Nanobody variants against a MIP18 family-like protein

The site on this target, a MIP18 family-like domain-containing protein from the TACK group of archaea, mixed charged and hydrophobic side chains across loops and helices. A binder had to cover the nonpolar surface without burying polar groups that lacked a partner. All structures and outcomes here were computed, and none was measured.

Target sequence: MSGENDVKEKIIQVLREVYDPEIPVNVYDLGLIYGIDVDQEGNVKIEMTLTAVGCPLAGMIAYRVEEAIKENVPEAKKVDIKIVWDPPWTPERITPEGREILRKVFGYDVVEKWMEHYRK

Starting nanobody (VHH) sequence: EVQLLESGGGEVQPGGSLRLSCAASGFTFSGISMSWYRQAPGKQREWVSHIPWGGLTNYAESVKGRFTISRDNAKNTLYLQMSSLRAEDTAVYYCARDLPPGPREAEVWGQGTLVTVKP

A model of the two together, with the target as the first chain:
């Protein structure tokens, strides 16, 4: 089996431990990760977004992702995090697991309320 | 039911200090971003300070260095420590639960507590 897929799975597990500072869900289950590319030399490229354009915390979140991967995935020799805004994030990207976490925290299906806003 | 109840307002001299509290119930407080807002007579409600569930605090420029937002998740309580108070800080202060994805706006408000700084 490809060692690149094993490394990608390790990266995903790490991403589930990195949390958005505004929304109490990890960056993976919040649907912020658009792509993960790992080559045979250990170069990791991650395309990700944020829940709002112009978030002042973009640099901090990217730094947290980069450091978490470097600390926990020794096969990741170089980690490049690219913040992208197209396509824009919508709450439809939240995984079922993320949606359930938010339902428990907010006390109602907040994702459905967010989707109503985004449909406008 | 989500409830927010502010307390700690009152009259104070310029240069004085007050500590506002907001008791929260009906939700998982530790997982929610919280804010303070204020509304002076005849003005629109304005944002004062924000503390996300992840803890990185932010302040309006007019209060930076004088106000400190904090939270005690074990007590479900949000705080605003106000120091070096000025007449322009006179307002009703509101605790708010934020709705951060999409437009940044509060979804739930408390009833407010009045802070009066004597001229």

Residues were numbered sequentially along each chain, not by an antibody scheme. Each design added one mutation to the baseline, meaning the best design up to that point, and was compared with it.

1. Our model suggested that Pro52Ser, in CDR2, did not appreciably affect recognition of the target. Neither this design nor the starting nanobody could be placed reliably on the target, so contacts could not be compared. Pro52 stayed.

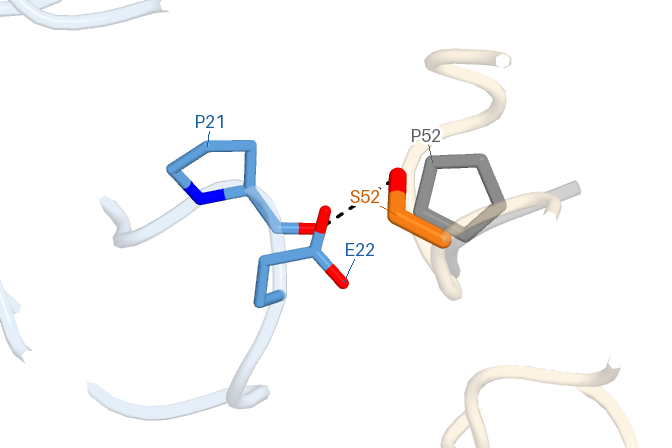
Pro52Ser, with the old side chain in gray, the new one in orange and target Pro21 and Glu22 in blue. Each close-up shows one of several predicted models, with close polar atoms joined by dashes; only those that persist from model to model count as bonds in the text.

2. Phe27Tyr, in CDR1, left the predicted hold on the target looser than the baseline's. The mutation added only a hydroxyl, but without a dependable binding geometry its cost went unexplained. Phe27 was retained.

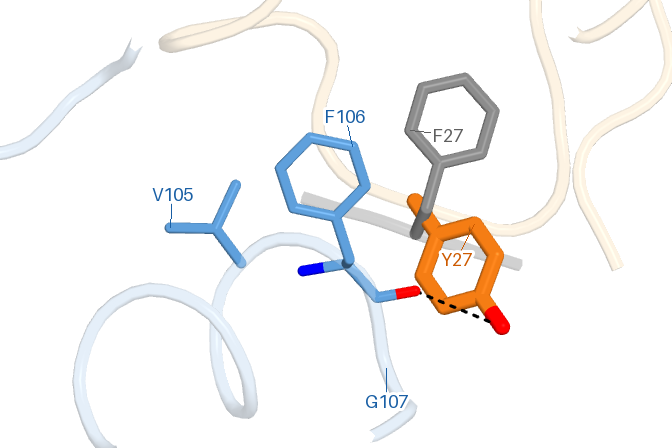
Phe27Tyr with target Val105, Phe106 and Gly107.

3. Judged against the baseline, the Pro52Tyr design's modelled hold was neither firmer nor looser. A large aromatic side chain, like the small serine, left the binder's placement uncertain, and the baseline stood.

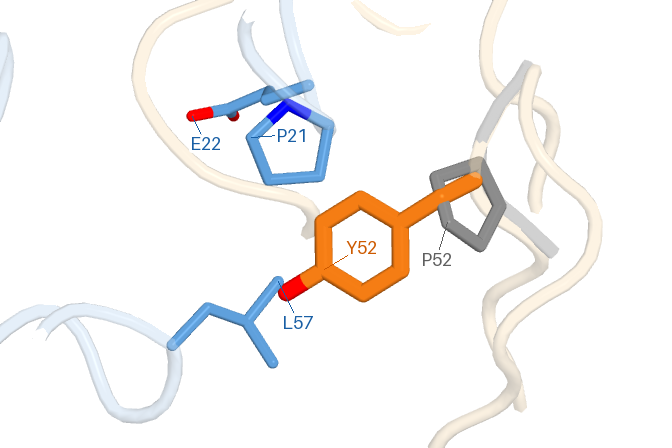
Pro52Tyr with target Pro21, Glu22 and Leu57.

4. In the Arg97Trp design, the computed interaction with the target was weakened. A bulky indole replaced a positive charge at the base of CDR3, but there were no trustworthy contacts to explain the result. Arg97 stayed.

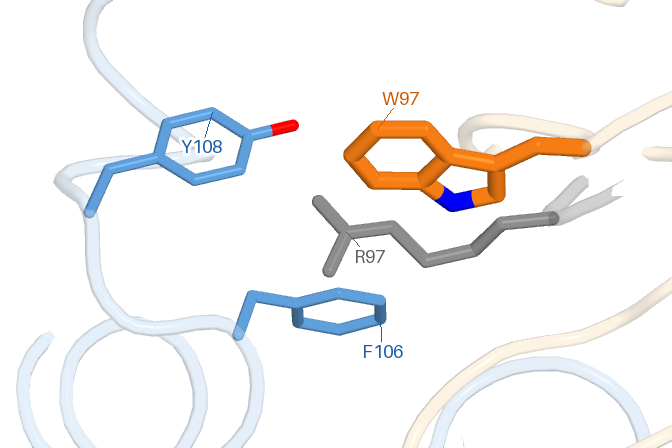
Arg97Trp with target Phe106 and Tyr108.

5. Our model suggested that Gly54Asp, in CDR2, enhanced recognition of the target. The binder now took up a defined position, in which Asp54 formed a salt bridge and a backbone hydrogen bond with target Arg64, plus a main-chain hydrogen bond with target Pro21. The charge pair probably helped to anchor CDR2. This design became the baseline.

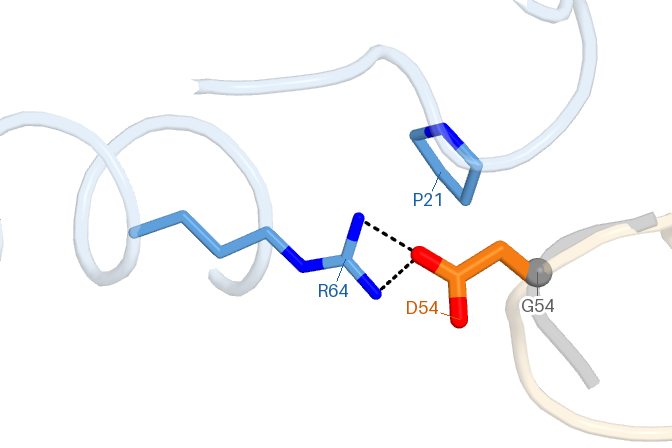
Gly54Asp with target Pro21 and Arg64.

6. Gly31Leu, in CDR1, left the predicted hold tighter. Glycine had only grazed target Pro24 and Val105, whereas leucine packed against both. Covering this nonpolar patch apparently outweighed the loss of binder Thr28's contact with Val105. The mutation was carried forward.

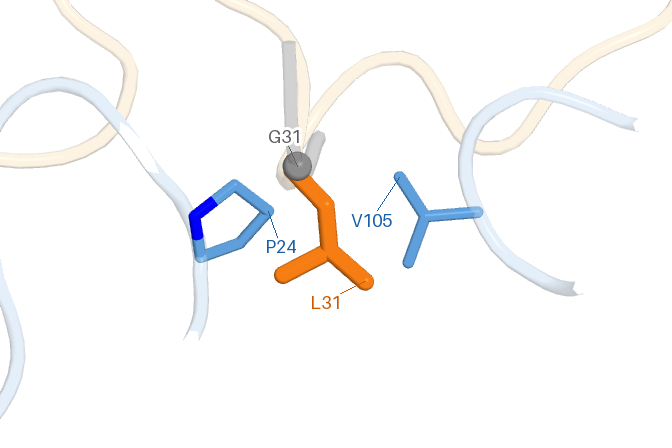
Gly31Leu with target Pro24 and Val105.

7. Against the baseline, the Pro52Phe design's modelled hold was far looser. Proline had rested on target Glu22, and phenylalanine reached target Pro21 and Leu57 as well. However, Glu22 lost a hydrogen bond from binder Ser33 and packing from binder His50, while binder Asp54 traded its main-chain bond with Pro21 for packing. The ring likely disturbed this polar network, and Pro52 was kept.

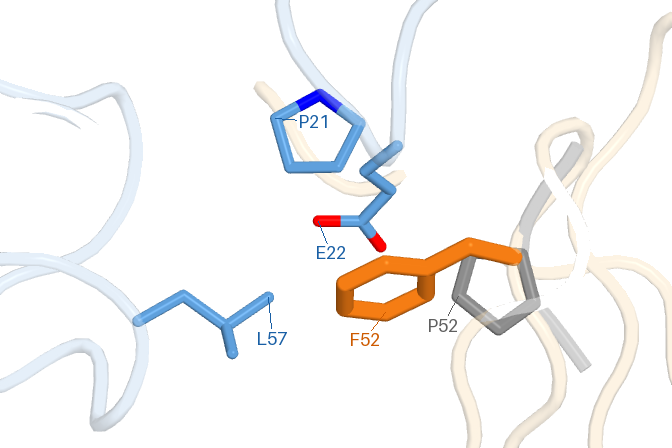
Pro52Phe with target Pro21, Glu22 and Leu57.

8. In the Trp53Tyr design, the predicted interaction was greatly weakened. This CDR2 tryptophan had lain against target Tyr19 and Glu22 through Pro24, hydrogen bonding to that loop's backbone. Tyrosine stayed on the loop but lost the Tyr19 contact and the bond to target Pro21. Binder Pro101 also came off target Ile23, Trp89 and Trp114, suggesting that the indole helped to seat CDR3. Trp53 stayed.

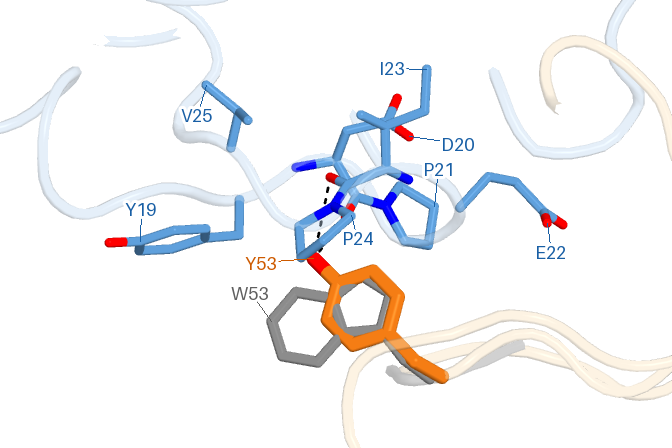
Trp53Tyr with target residues Tyr19 through Val25.

9. Our model suggested that Gly55Ala, in CDR2, hindered recognition. Glycine had brushed target Pro21, Met60 and Arg64. Alanine settled against Pro21, but binder Glu107 lost its packing with target Tyr108. The turn may have needed backbone angles that glycine adopts most easily. The mutation was dropped.

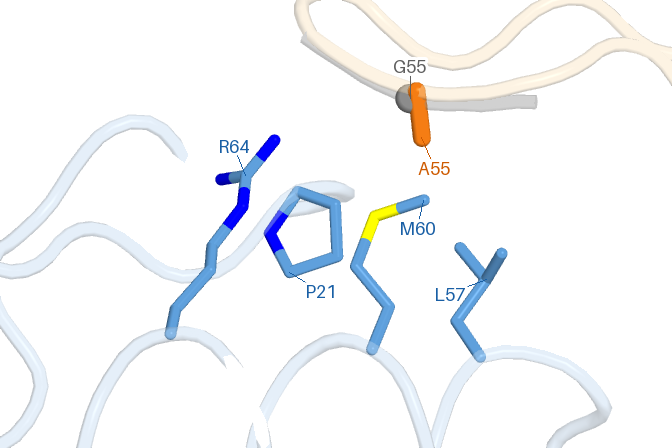
Gly55Ala with target Pro21, Leu57, Met60 and Arg64.

10. Gly55Asp left the computed hold much looser. Aspartate found no lasting partner. Although binder Asp54 gained packing with target Pro21, binder Arg97 lost its bond to the backbone of target Phe106, and binder Glu107 again lost its packing with target Tyr108. A second carboxylate beside Asp54 perhaps compounded the cost of replacing glycine. Gly55 stayed.

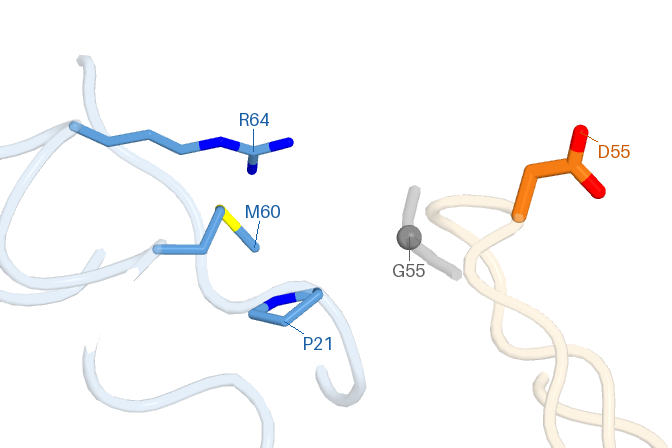
Gly55Asp with target Pro21, Met60 and Arg64.

11. Compared with the baseline, the Arg97Glu design's predicted hold was far looser. Arginine had leaned on target Phe106 and donated a hydrogen bond to its backbone, which a carboxylate cannot do. Glutamate only skimmed Phe106 and target Tyr108. Binder Pro100 and Glu107 also lost hydrogen bonds to target Trp114 and Tyr108, respectively, and new contacts, including binder Thr28 with target Val105, evidently did not compensate. Arg97 was retained.

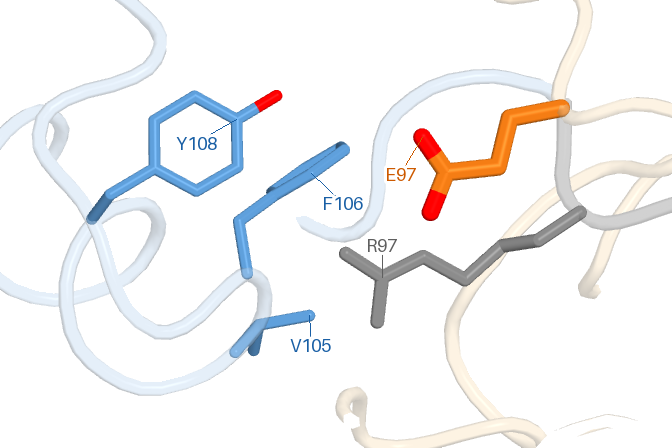
Arg97Glu with target Val105, Phe106 and Tyr108.

12. In the Gly102Ile design, the modelled interaction was strengthened. This CDR3 glycine had made no persistent contact, whereas isoleucine lay against Trp114 and His117 on a target helix. Covering those rings plausibly repaid the loss of binder Pro101's contact with target Thr51. This design became the baseline.

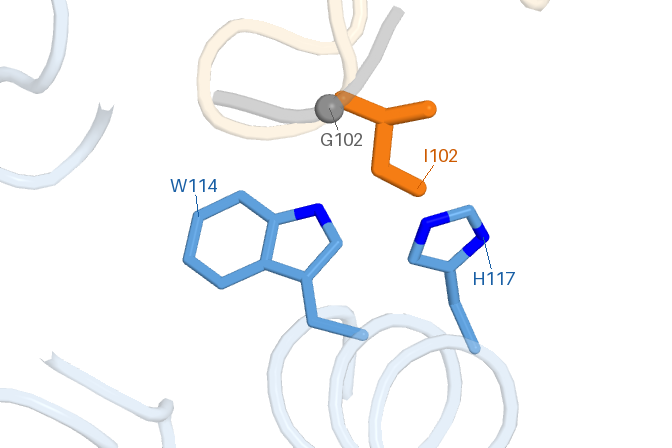
Gly102Ile with target Trp114 and His117.

13. Our model suggested that Pro100Trp, in CDR3, hindered recognition. Tryptophan kept proline's packing with target Glu22 and Ile23, reached target Ala52 and made hydrogen bonds to target Thr51 and Trp114. Binder Trp53, however, lost its bond to the Ile23 backbone. That loss, or the loss of proline's rigidity, may have outweighed the gains. Pro100 stayed.

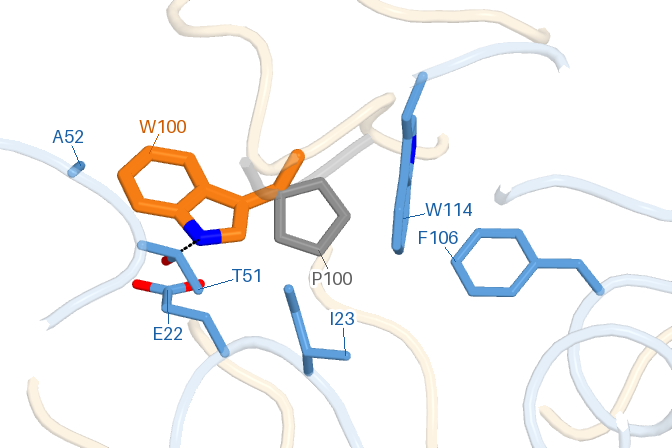
Pro100Trp with target Glu22, Ile23, Thr51, Ala52, Phe106 and Trp114.

14. Ser33His, in CDR1, left the predicted hold far looser. Serine had hydrogen bonded to both the backbone and the side chain of target Glu22. With histidine, the binder could no longer be placed reliably, possibly because an imidazole did not fit where the small hydroxyl had. Ser33 was kept.

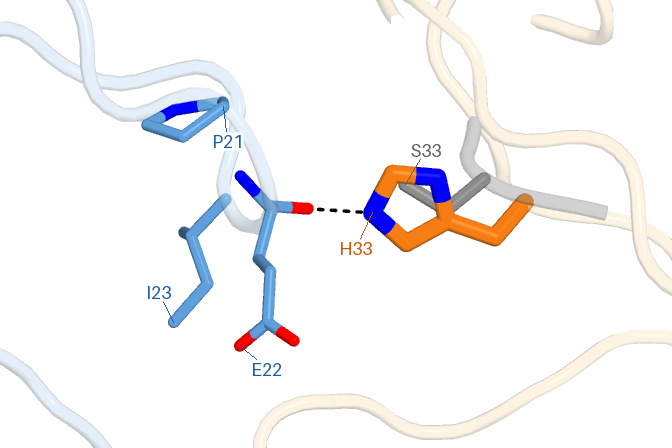
Ser33His with target Pro21, Glu22 and Ile23.

15. Judged against the baseline, the Gly55Lys design's computed hold was looser. Glycine had lightly touched target Pro21, while lysine engaged nothing consistently. Binder Trp53 and Asp54 gained packing with Pro21 but lost hydrogen bonds to target Ile23 and Arg64, respectively. Neutral, acidic and basic replacements had all fared worse, pointing to a need for glycine's size or flexibility. Gly55 stayed.

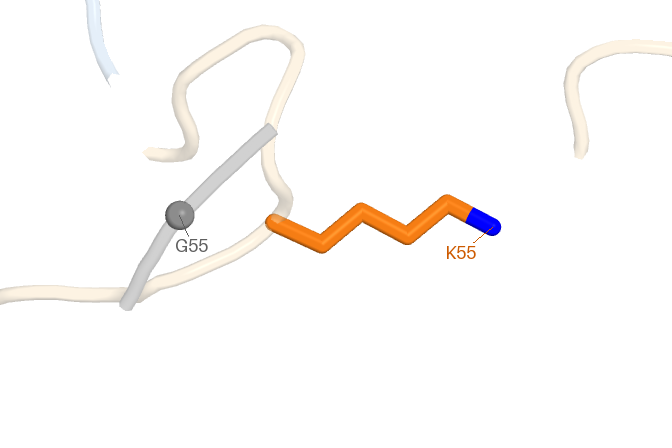
Gly55Lys, with the old binder laid onto the new pose and no target residue near enough to draw.

16. In the Pro52Asn design, the predicted interaction was weakened. Asparagine kept the contact with target Glu22 and added packing and a hydrogen bond with target Pro21. As with phenylalanine, though, binder Ser33 and His50 each lost a contact with Glu22. Proline seemed to support these neighbors once the binder had a defined position, which it had lacked when serine and tyrosine were tried. Pro52 was retained.

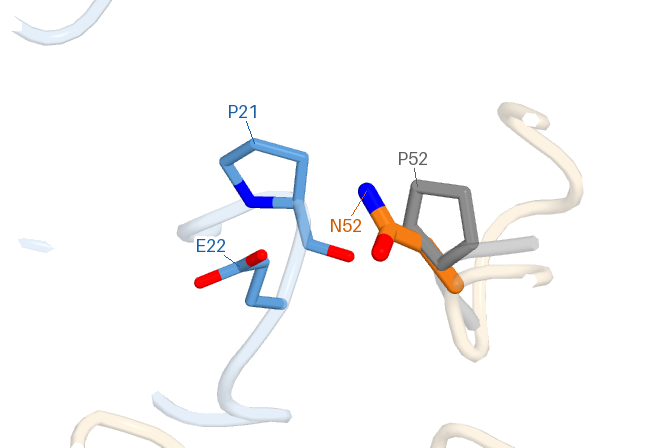
Pro52Asn with target Pro21 and Glu22.

The best overall was design 12, which combined Gly31Leu, Gly54Asp and Gly102Ile. It was predicted to bind far better than the starting nanobody, and its interface was modelled with moderate confidence.

Final sequence: EVQLLESGGGEVQPGGSLRLSCAASGFTFSLISMSWYRQAPGKQREWVSHIPWDGLTNYAESVKGRFTISRDNAKNTLYLQMSSLRAEDTAVYYCARDLPPIPREAEVWGQGTLVTVKP

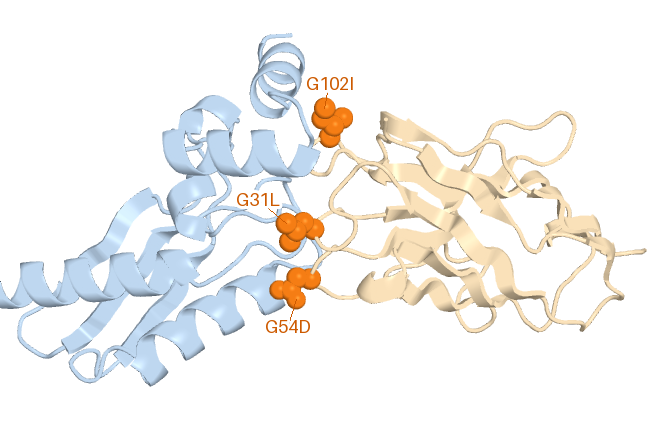
The whole final complex, with the target in pale blue, the binder in pale orange and the side chains that differ from the start as orange spheres.

The predictions favored a binder that gripped the target loop from Tyr19 to Pro24 with hydrogen bonds and close packing. Binder Ser33 and His50 bonded to target Glu22, with compact Pro52 alongside them. The indole of binder Trp53 spanned the loop, and an acid at binder position 54 paired with target Arg64.

Around this core, the model preferred branched hydrophobic side chains at binder position 31, over target Pro24 and Val105, and at 102, over target Trp114 and His117. In CDR3, Pro100 and Pro101 covered target Ile23, Arg97 bonded to the backbone of target Phe106, and Glu107 met target Tyr108 and Lys113, although positions 50, 101 and 107 of the binder were never varied.

The predictions disfavored histidine at binder position 33, phenylalanine or asparagine at 52, tyrosine at 27 or 53, tryptophan at 100, and every tested replacement of Gly55 or Arg97. Extra contacts did not pay when they came at the expense of existing hydrogen bonds to the target's Glu22 loop.